The target was a PH domain-containing protein from Gordonia, or possibly one domain of it.

Target sequence: MGNYSDLDRQEWIRGLSVHLADRADDAPWMTAVRIGDQSVTYGDLVDSLHGYRRVVDSHYMSVESAITAAVLHNIPSLAEMSPRDLARSMQEIVQWLGRDLGPIRSTLRSVV

Starting nanobody, numbered sequentially along the chain: QVQLQESGGGLVQAGGSLRLSCAASGTGYIILHMGWYRQAPGKEREFVATIKSDGSTYYADSVKGRFTISRDNAKNTVYLQMNSLKPEDTAVYYCAVYVRPRSDPEARYWYWGQGTQVTVSS

The predicted pose of the binder on its target:
């Protein structure tokens, strides 16, 4: 089963999308992420996330891709980063948004 | 689709009062929050007040005690009573509703009014 860790990640990401929707239902005006002088609220994040998920006529966007697109949509300064810095920042943002969830199983320990 | 009609803005002296109204129309959605945001020139749009479907209300710290949000469910209309107005309250005030479409219960969307100008002179 070469994609066992991929299934754990996909389940965690679906849990994150439900968690974001619950936060947005409760307090859509609350800031979800702030990067410098730019920020996004839970309501705006979930609005954008679902806008990207509704592409039914051409391509179905995965939940993970839709979350990534929604963050970039609402914090465009992230797109000015190098690809490496953006990938790192996006991973940190996703982990921050899901901080009340359990860890992603495939996370490598940082101590060498 | 939701349509929003705002009214009640204008020019008022400091210490005065205004009442904003916003009527929501359209079908096929459930309104989770109805509320007000404002934007002054050169500033980000900021939260003012909201009322949830269960009647709970929330206010920005800058307006607590001076502004009151209320809802007329029969008219599907939200009101913002603004008392003790200050020059710092000068902004375009936007009605906003946060909704869930009945056809897609996992979806959440904002709909925004066109805005109404409130100007508070010293």
């Amino acid at each position: 089963m070469g994609n066992y860790s991929d299934l754990d990640r996909q389940e965690w990401i679906r849990g994150l999308s439900v968690h974001l929707a619950d936060r947005a239902d409760d307090a859509p005006w609350m800031t979800a992420v702030r990067i410098g002088d730019q920020s996004v609220t839970y309501g705006d994040l979930v609005d954008s996330l679902h806008g990207y998920r509704r592409v039914v006529d051409s391509h179905y966007m995965s939940v993970e891709s839709a979350i990534t697109a929604a963050v970039l949509h609402n914090i465009p300064s992230l797109a000015e980063m190098s690809p490496r810095d953006l990938a790192r920042s996006m991973q940190e943002i996703v982990q921050w948004l899901g901080r009340d969830l359990g860890p992603i199983r495939s996370t490598l320990r940082s101590v060498v | 689709q939701v349509q929003l009609q705002e009214s009640g803005g204008g020019l008022v002296q400091a210490g005065g009062s205004l009442r904003l109204s916003c009527a929501a129309s359209g079908t096929g959605y459930i309104i989770l929050h109805m509320g007000w945001y404002r934007q002054a020139p050169g500033k980000e749009r900021e939260f003012v007040a909201t009322i949830k479907s269960d009647g709970s209300t929330y206010y920005a710290d800058s307006v607590k005690g001076r502004f009151t949000i209320s809802r007329d469910n029969a008219k599907n209309t939200v009101y913002l009573q603004m008392n003790s107005l200050k020059p710092e309250d000068t902004a375009v005030y936007y009605c906003a509703v946060y909704v869930r479409p009945r056809s897609d219960p996992e979806a959440r969307y904002w709909y925004w009014g066109q805005g109404t100008q409130v100007t508070v002179s010293s």

All structures and binding effects described here were computed rather than measured.

The first design carried arginine in place of the nanobody's Tyr109, in CDR3, and matched the starting sequence in silico. The tyrosine had rested against the target's His50 and Arg54 and hydrogen-bonded to the latter, whereas arginine only grazed target Asp47. Those tyrosine contacts were apparently dispensable, and the starting sequence remained the working design.

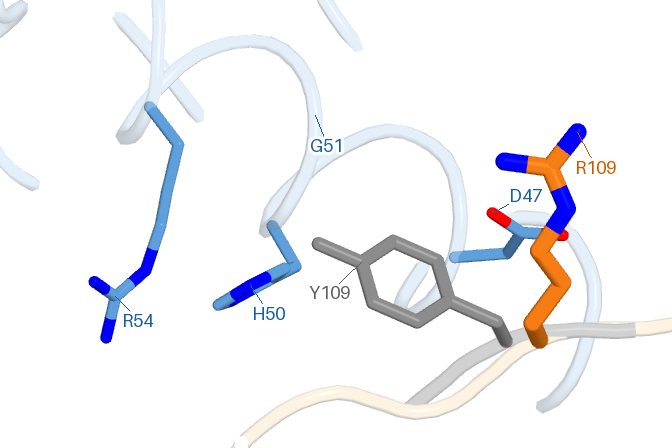
Arginine in place of Tyr109 near target Asp47, His50 and Arg54, with the old side chain gray, the new one orange and target residues blue. Dashes in these pictures mark polar contacts in a single prediction; a bond that most other predictions lack is treated as absent in the text.

With asparagine in place of Ala107, also in CDR3, the nanobody underperformed the working design in silico. Alanine had sat against target His50, but the mutant could not be placed reliably on the target. A larger, polar side chain may have been hard to accommodate there.

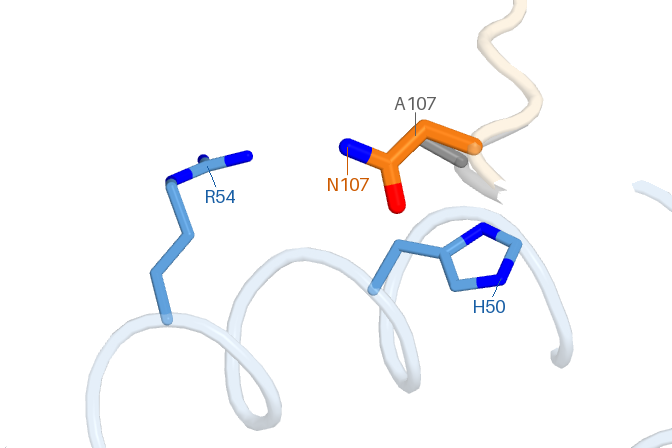
Asparagine in place of Ala107, with target His50 and Arg54.

Combining tyrosine in place of His33, in CDR1, with asparagine in place of Ala107 gave a design that underperformed in silico. The histidine had hydrogen-bonded to the backbone of target Asp25 and touched Pro28 and Trp29. No dependable binding geometry emerged, and since Asn107 had already been unfavorable alone, little could be concluded about the tyrosine.

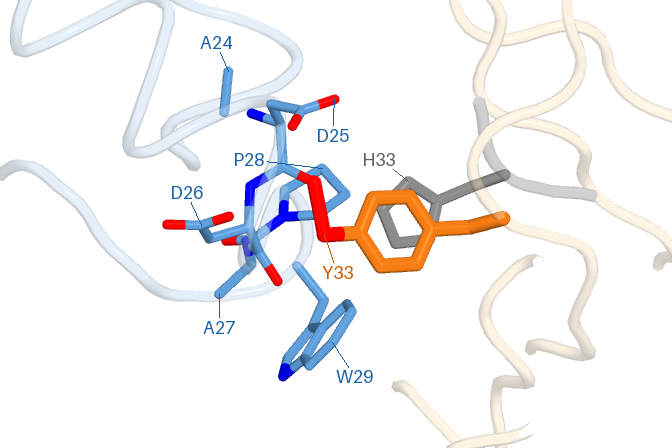
Tyrosine in place of His33, with target Asp25, Asp26, Pro28 and Trp29.

Histidine in place of Arg108, in CDR3, underperformed in silico. The arginine had formed a salt bridge with target Asp25 while lying against that residue and Val46. The mutant's placement was uncertain, but a shorter, mostly neutral side chain would be expected to lose the charge pairing.

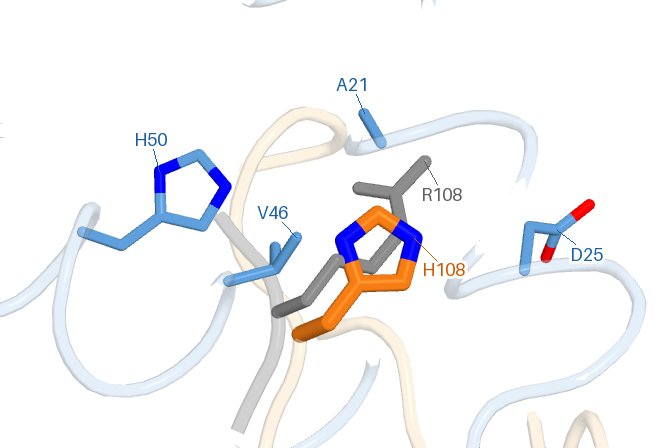
Histidine in place of Arg108, with target Ala21, Asp25 and Val46.

The next design had tyrosine in place of His33 and leucine in place of Thr50, in CDR2, and outperformed the working design by a wide margin in silico. Tyr33 retained the histidine's contacts, added a hydrogen bond to the backbone of target Asp26 and leaned against Asp25. Leucine, like threonine, met target Trp29, presumably offering the indole ring a more hydrophobic surface. The gain came even though the nanobody's Lys52 lost its salt bridge to target Asp26 and Arg108 lost its packing against Asp25. Neither mutation could be credited alone, and both were carried into the new working design.

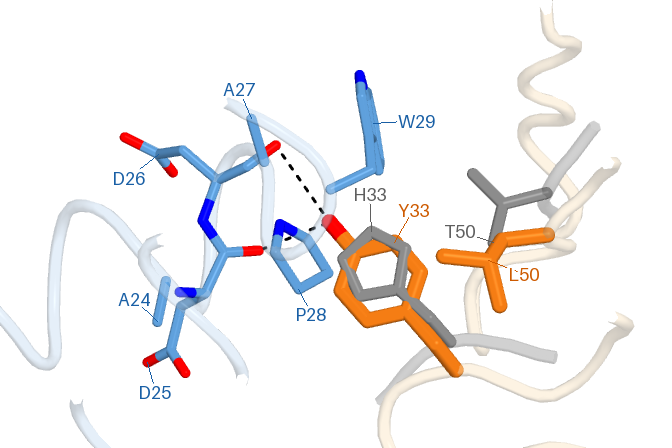
Tyrosine in place of His33 and leucine in place of Thr50, with target Asp25, Asp26, Pro28 and Trp29.

Phenylalanine in place of Tyr58, in CDR2, performed on a par with the working design in silico. Either ring lay against target Trp29, suggesting that the hydroxyl contributed little. A salt bridge appeared between the nanobody's Arg45 and target Asp44 without evident benefit, and Tyr58 was retained.

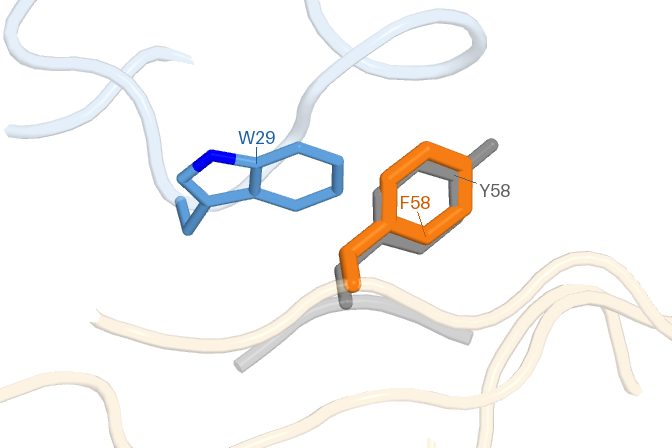
Phenylalanine in place of Tyr58, with target Trp29.

A design with phenylalanine in place of Tyr33 and asparagine in place of Leu50 underperformed severely in silico. It yielded no trustworthy model of the complex. Phenylalanine lacked the hydroxyl available for bonding to the target backbone at Asp25 and Asp26, and asparagine put a polar amide where leucine had met Trp29. Either could have been responsible.

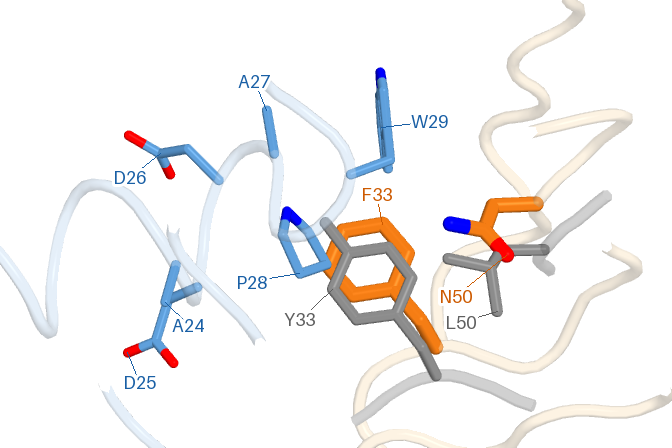
Phenylalanine in place of Tyr33 and asparagine in place of Leu50, with target Asp25, Asp26, Pro28 and Trp29.

When the nanobody carried tyrosine in place of Arg108, it greatly underperformed in silico. Arginine had paired with target Asp25 and touched Val46, while the mutant's position on the target was unresolved. Together with the histidine result, this suggested that a ring was a poor substitute for a long, positively charged side chain.

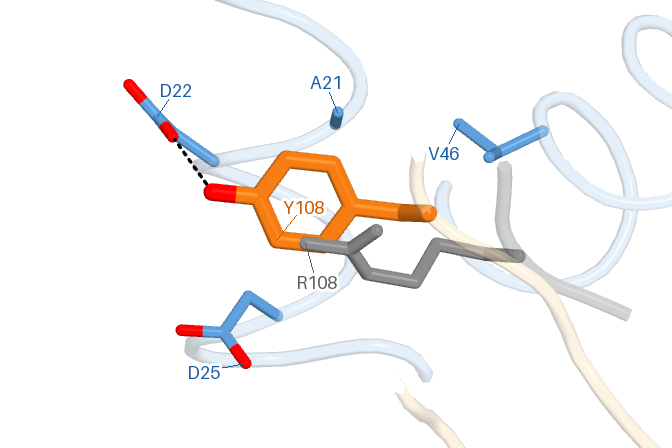
Tyrosine in place of Arg108, with target Ala21, Asp22, Asp25 and Val46.

Histidine in place of Tyr33, together with glycine in place of Ala107, underperformed by a large margin in silico. No credible arrangement of the complex was found. Histidine had earlier lacked the tyrosine's bond to target Asp26, and glycine removed the methyl group facing target His50 while potentially loosening CDR3. Their effects could not be separated.

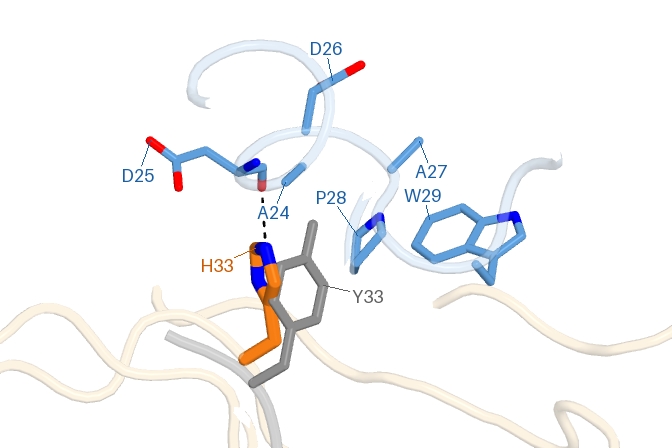
Histidine in place of Tyr33, with target Asp25, Asp26, Pro28 and Trp29.

Another design paired tryptophan in place of Tyr33 with methionine in place of Leu50, and it underperformed in silico. Tryptophan still reached target Pro28, Trp29 and the Asp25 backbone, but lost the bond to Asp26 and the packing against Asp25, which the nanobody's Arg108 regained. Methionine stayed against Trp29. The missing hydrogen bond was a plausible cause, although the more flexible methionine might also have contributed.

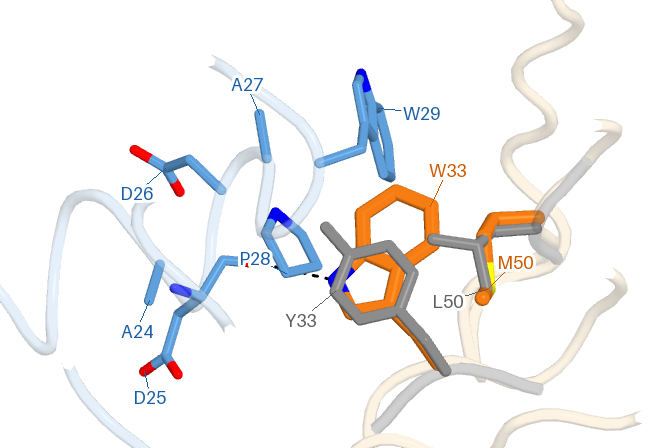
Tryptophan in place of Tyr33 and methionine in place of Leu50, with target Asp25, Asp26, Pro28 and Trp29.

With phenylalanine in place of Tyr98, in CDR3, the nanobody greatly outperformed the working design in silico. The ring kept its contacts with target Ala24, Pro28 and Gly43 and now also reached Val46. This patch is largely nonpolar, so removing the hydroxyl probably avoided burying a polar group and let the ring settle more closely. The surrounding loop adjusted too: Arg108 gained contact with target Ala21 and Asp25, and Tyr109 with Asp47. Meanwhile the nanobody's Glu106 lost a backbone hydrogen bond to target His50, and Trp110 no longer packed against Asp44. Phe98 joined Tyr33 and Leu50 in the working design.

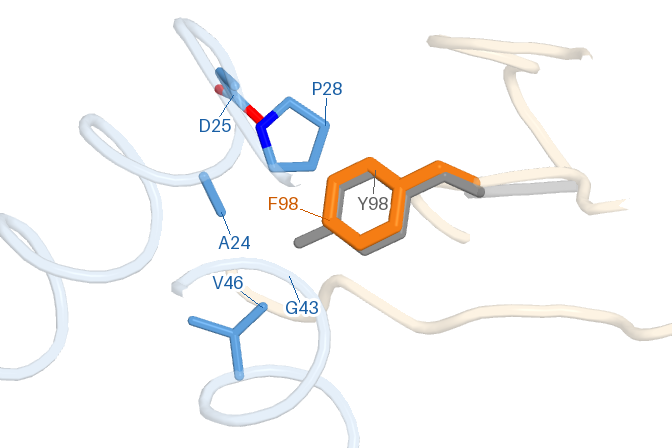
Phenylalanine in place of Tyr98, with target Ala24, Pro28, Gly43 and Val46.

Introducing tryptophan in place of Tyr58 and tyrosine in place of Phe98 produced a design that underperformed heavily in silico. Trp58 still touched target Trp29, and the nanobody's Arg45 paired with Asp44. However, residue 98 lost target Val46, Arg108 lost Ala21 and Tyr109 lost Asp47. Reversing the preceding gain could have explained the decline, leaving the tryptophan's own effect unclear.

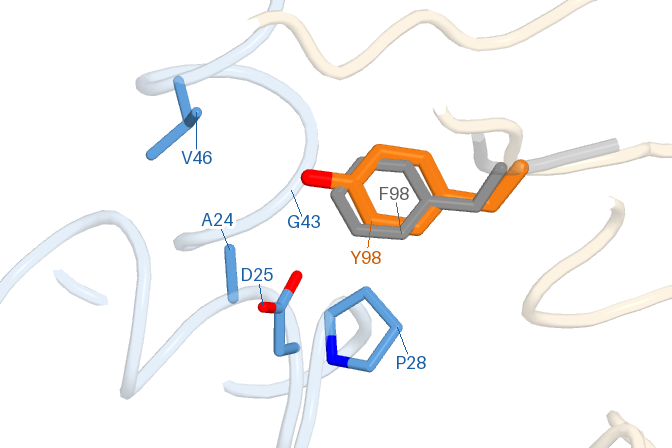
Tyrosine in place of Phe98, with target Ala24, Pro28, Gly43 and Val46.

Tryptophan in place of Tyr33, combined with tyrosine in place of Phe98, also greatly underperformed in silico. Trp33 again failed to bond to target Asp26, and the contacts with target Val46 from residue 98, Ala21 from Arg108 and Asp47 from Tyr109 again disappeared. The nanobody's Glu106 and Trp110 recovered their earlier contacts, evidently without compensating. Both mutations may have carried a cost.

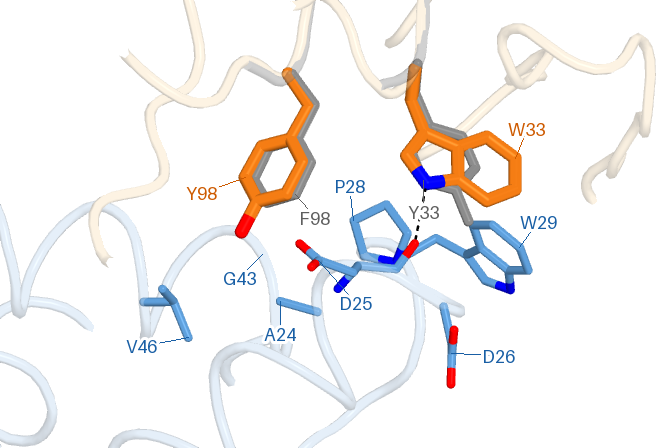
Tryptophan in place of Tyr33 and tyrosine in place of Phe98, with target Asp25, Asp26, Pro28, Trp29 and Val46.

The design with tryptophan in place of Leu50 underperformed sharply in silico. The new ring touched target Trp29, but the nanobody's framework residue Phe47 lost its own contact with Trp29, and Tyr33 no longer leaned against Asp25. The bulky indole seemed to crowd a site that several side chains had to share.

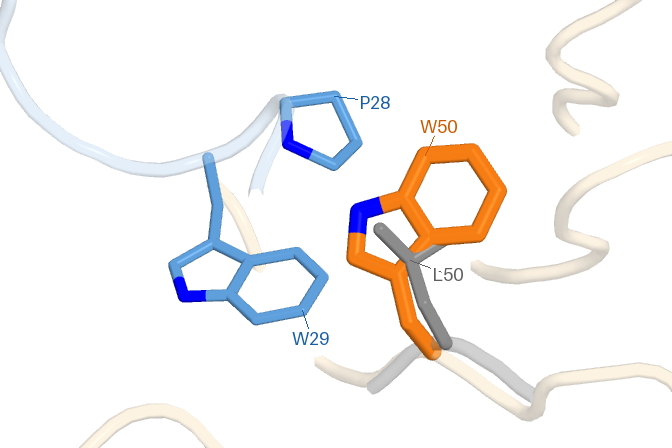
Tryptophan in place of Leu50, with target Pro28 and Trp29.

Glycine in place of Phe98 left the nanobody far underperforming the working design in silico. The complex could not be modelled with confidence. With no side chain there, the target patch formed by Ala24, Pro28, Gly43 and Val46 would presumably have lost its hydrophobic cover.

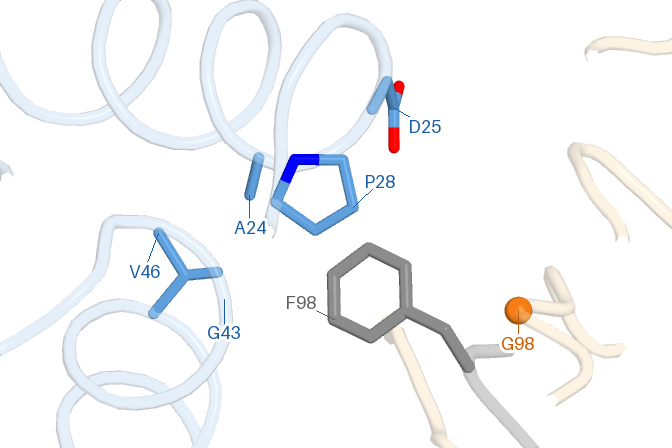
Glycine in place of Phe98, with target Ala24, Pro28, Gly43 and Val46.

With proline in place of Phe98, the design likewise underperformed by a wide margin in silico. Its binding geometry was again uncertain. Although nonpolar, proline was probably too short to span the same patch, and its constrained backbone may have distorted the base of CDR3.

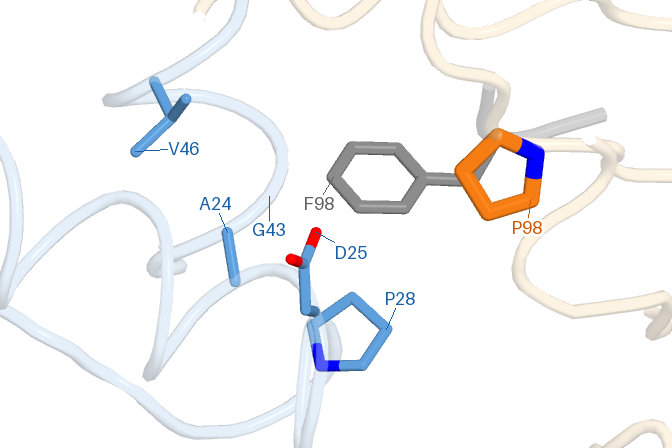
Proline in place of Phe98, with target Ala24, Pro28, Gly43 and Val46.

Isoleucine in place of Tyr58 underperformed in silico. Both side chains touched target Trp29, so the contacts alone did not explain the difference. Because phenylalanine had been tolerated, a flat aromatic face may have suited the indole better than a branched aliphatic chain.

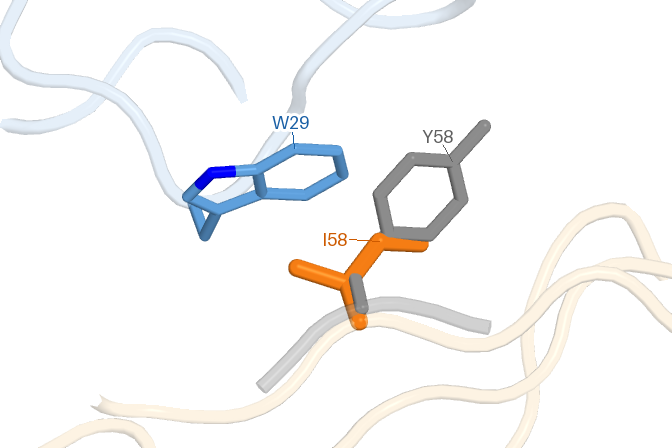
Isoleucine in place of Tyr58, with target Trp29.

A design carrying only histidine in place of Tyr33 greatly underperformed in silico. Histidine kept the bond to the target's Asp25 backbone but lost the bond to Asp26 and the contact with Trp29. Elsewhere, Phe98 lost target Pro28 and Tyr109 lost Asp47, and new contacts from the nanobody's Arg45, Leu50 and Lys52 did not compensate. This isolated the advantage of tyrosine over histidine, which plausibly came from its longer reach along the target loop.

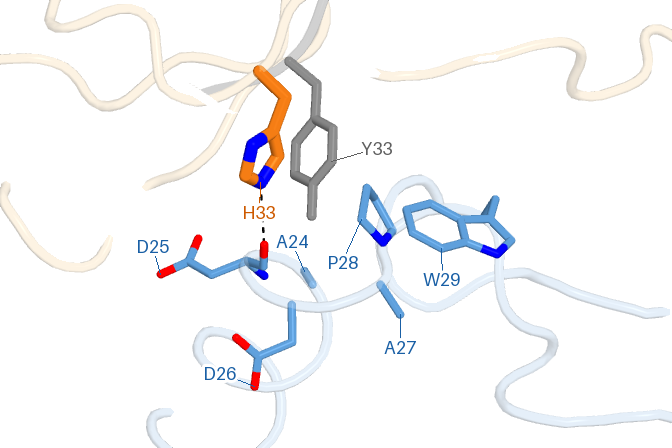
Histidine in place of Tyr33, with target Asp25, Asp26, Pro28 and Trp29.

The best design overall had tyrosine in place of His33, leucine in place of Thr50 and phenylalanine in place of Tyr98. It far outperformed the starting nanobody in silico, although its interface was predicted with only moderate confidence.

Final sequence: QVQLQESGGGLVQAGGSLRLSCAASGTGYIILYMGWYRQAPGKEREFVALIKSDGSTYYADSVKGRFTISRDNAKNTVYLQMNSLKPEDTAVYYCAVFVRPRSDPEARYWYWGQGTQVTVSS

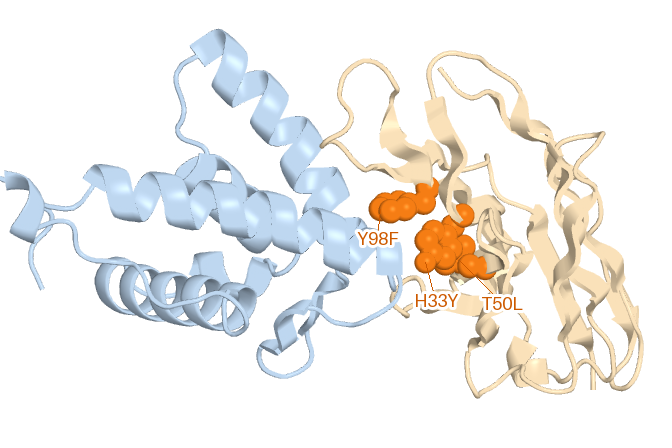
The whole final complex, with the target pale blue, the nanobody pale orange and side chains that differ from the start as orange spheres.

The predictions favored a binder that covered the target's Pro28–Trp29 loop and the neighboring helical surface with closely fitting side chains. At nanobody position 33 they favored tyrosine, which bonded to the backbone of target Asp25 and Asp26 while touching Pro28 and Trp29. Around Trp29 they favored the medium-sized, hydrophobic Leu50 alongside Phe47 and either tyrosine or phenylalanine at position 58. The nonpolar target patch of Ala24, Pro28, Gly43 and Val46 was best served by phenylalanine at position 98.

In the rest of CDR3, the predictions favored arginine at position 108, paired with target Asp25, and a small alanine at 107 against target His50. The nanobody's Trp110 touched target Pro28 and hydrogen-bonded to Gly43, Asp44 and Asp47, though it was never varied, while position 109 tolerated arginine. The choices to avoid, on these predictions, were histidine at 33, a bulky tryptophan at 50, isoleucine at 58, a hydroxyl or loss of the aromatic ring at 98, asparagine at 107, and histidine or tyrosine at 108.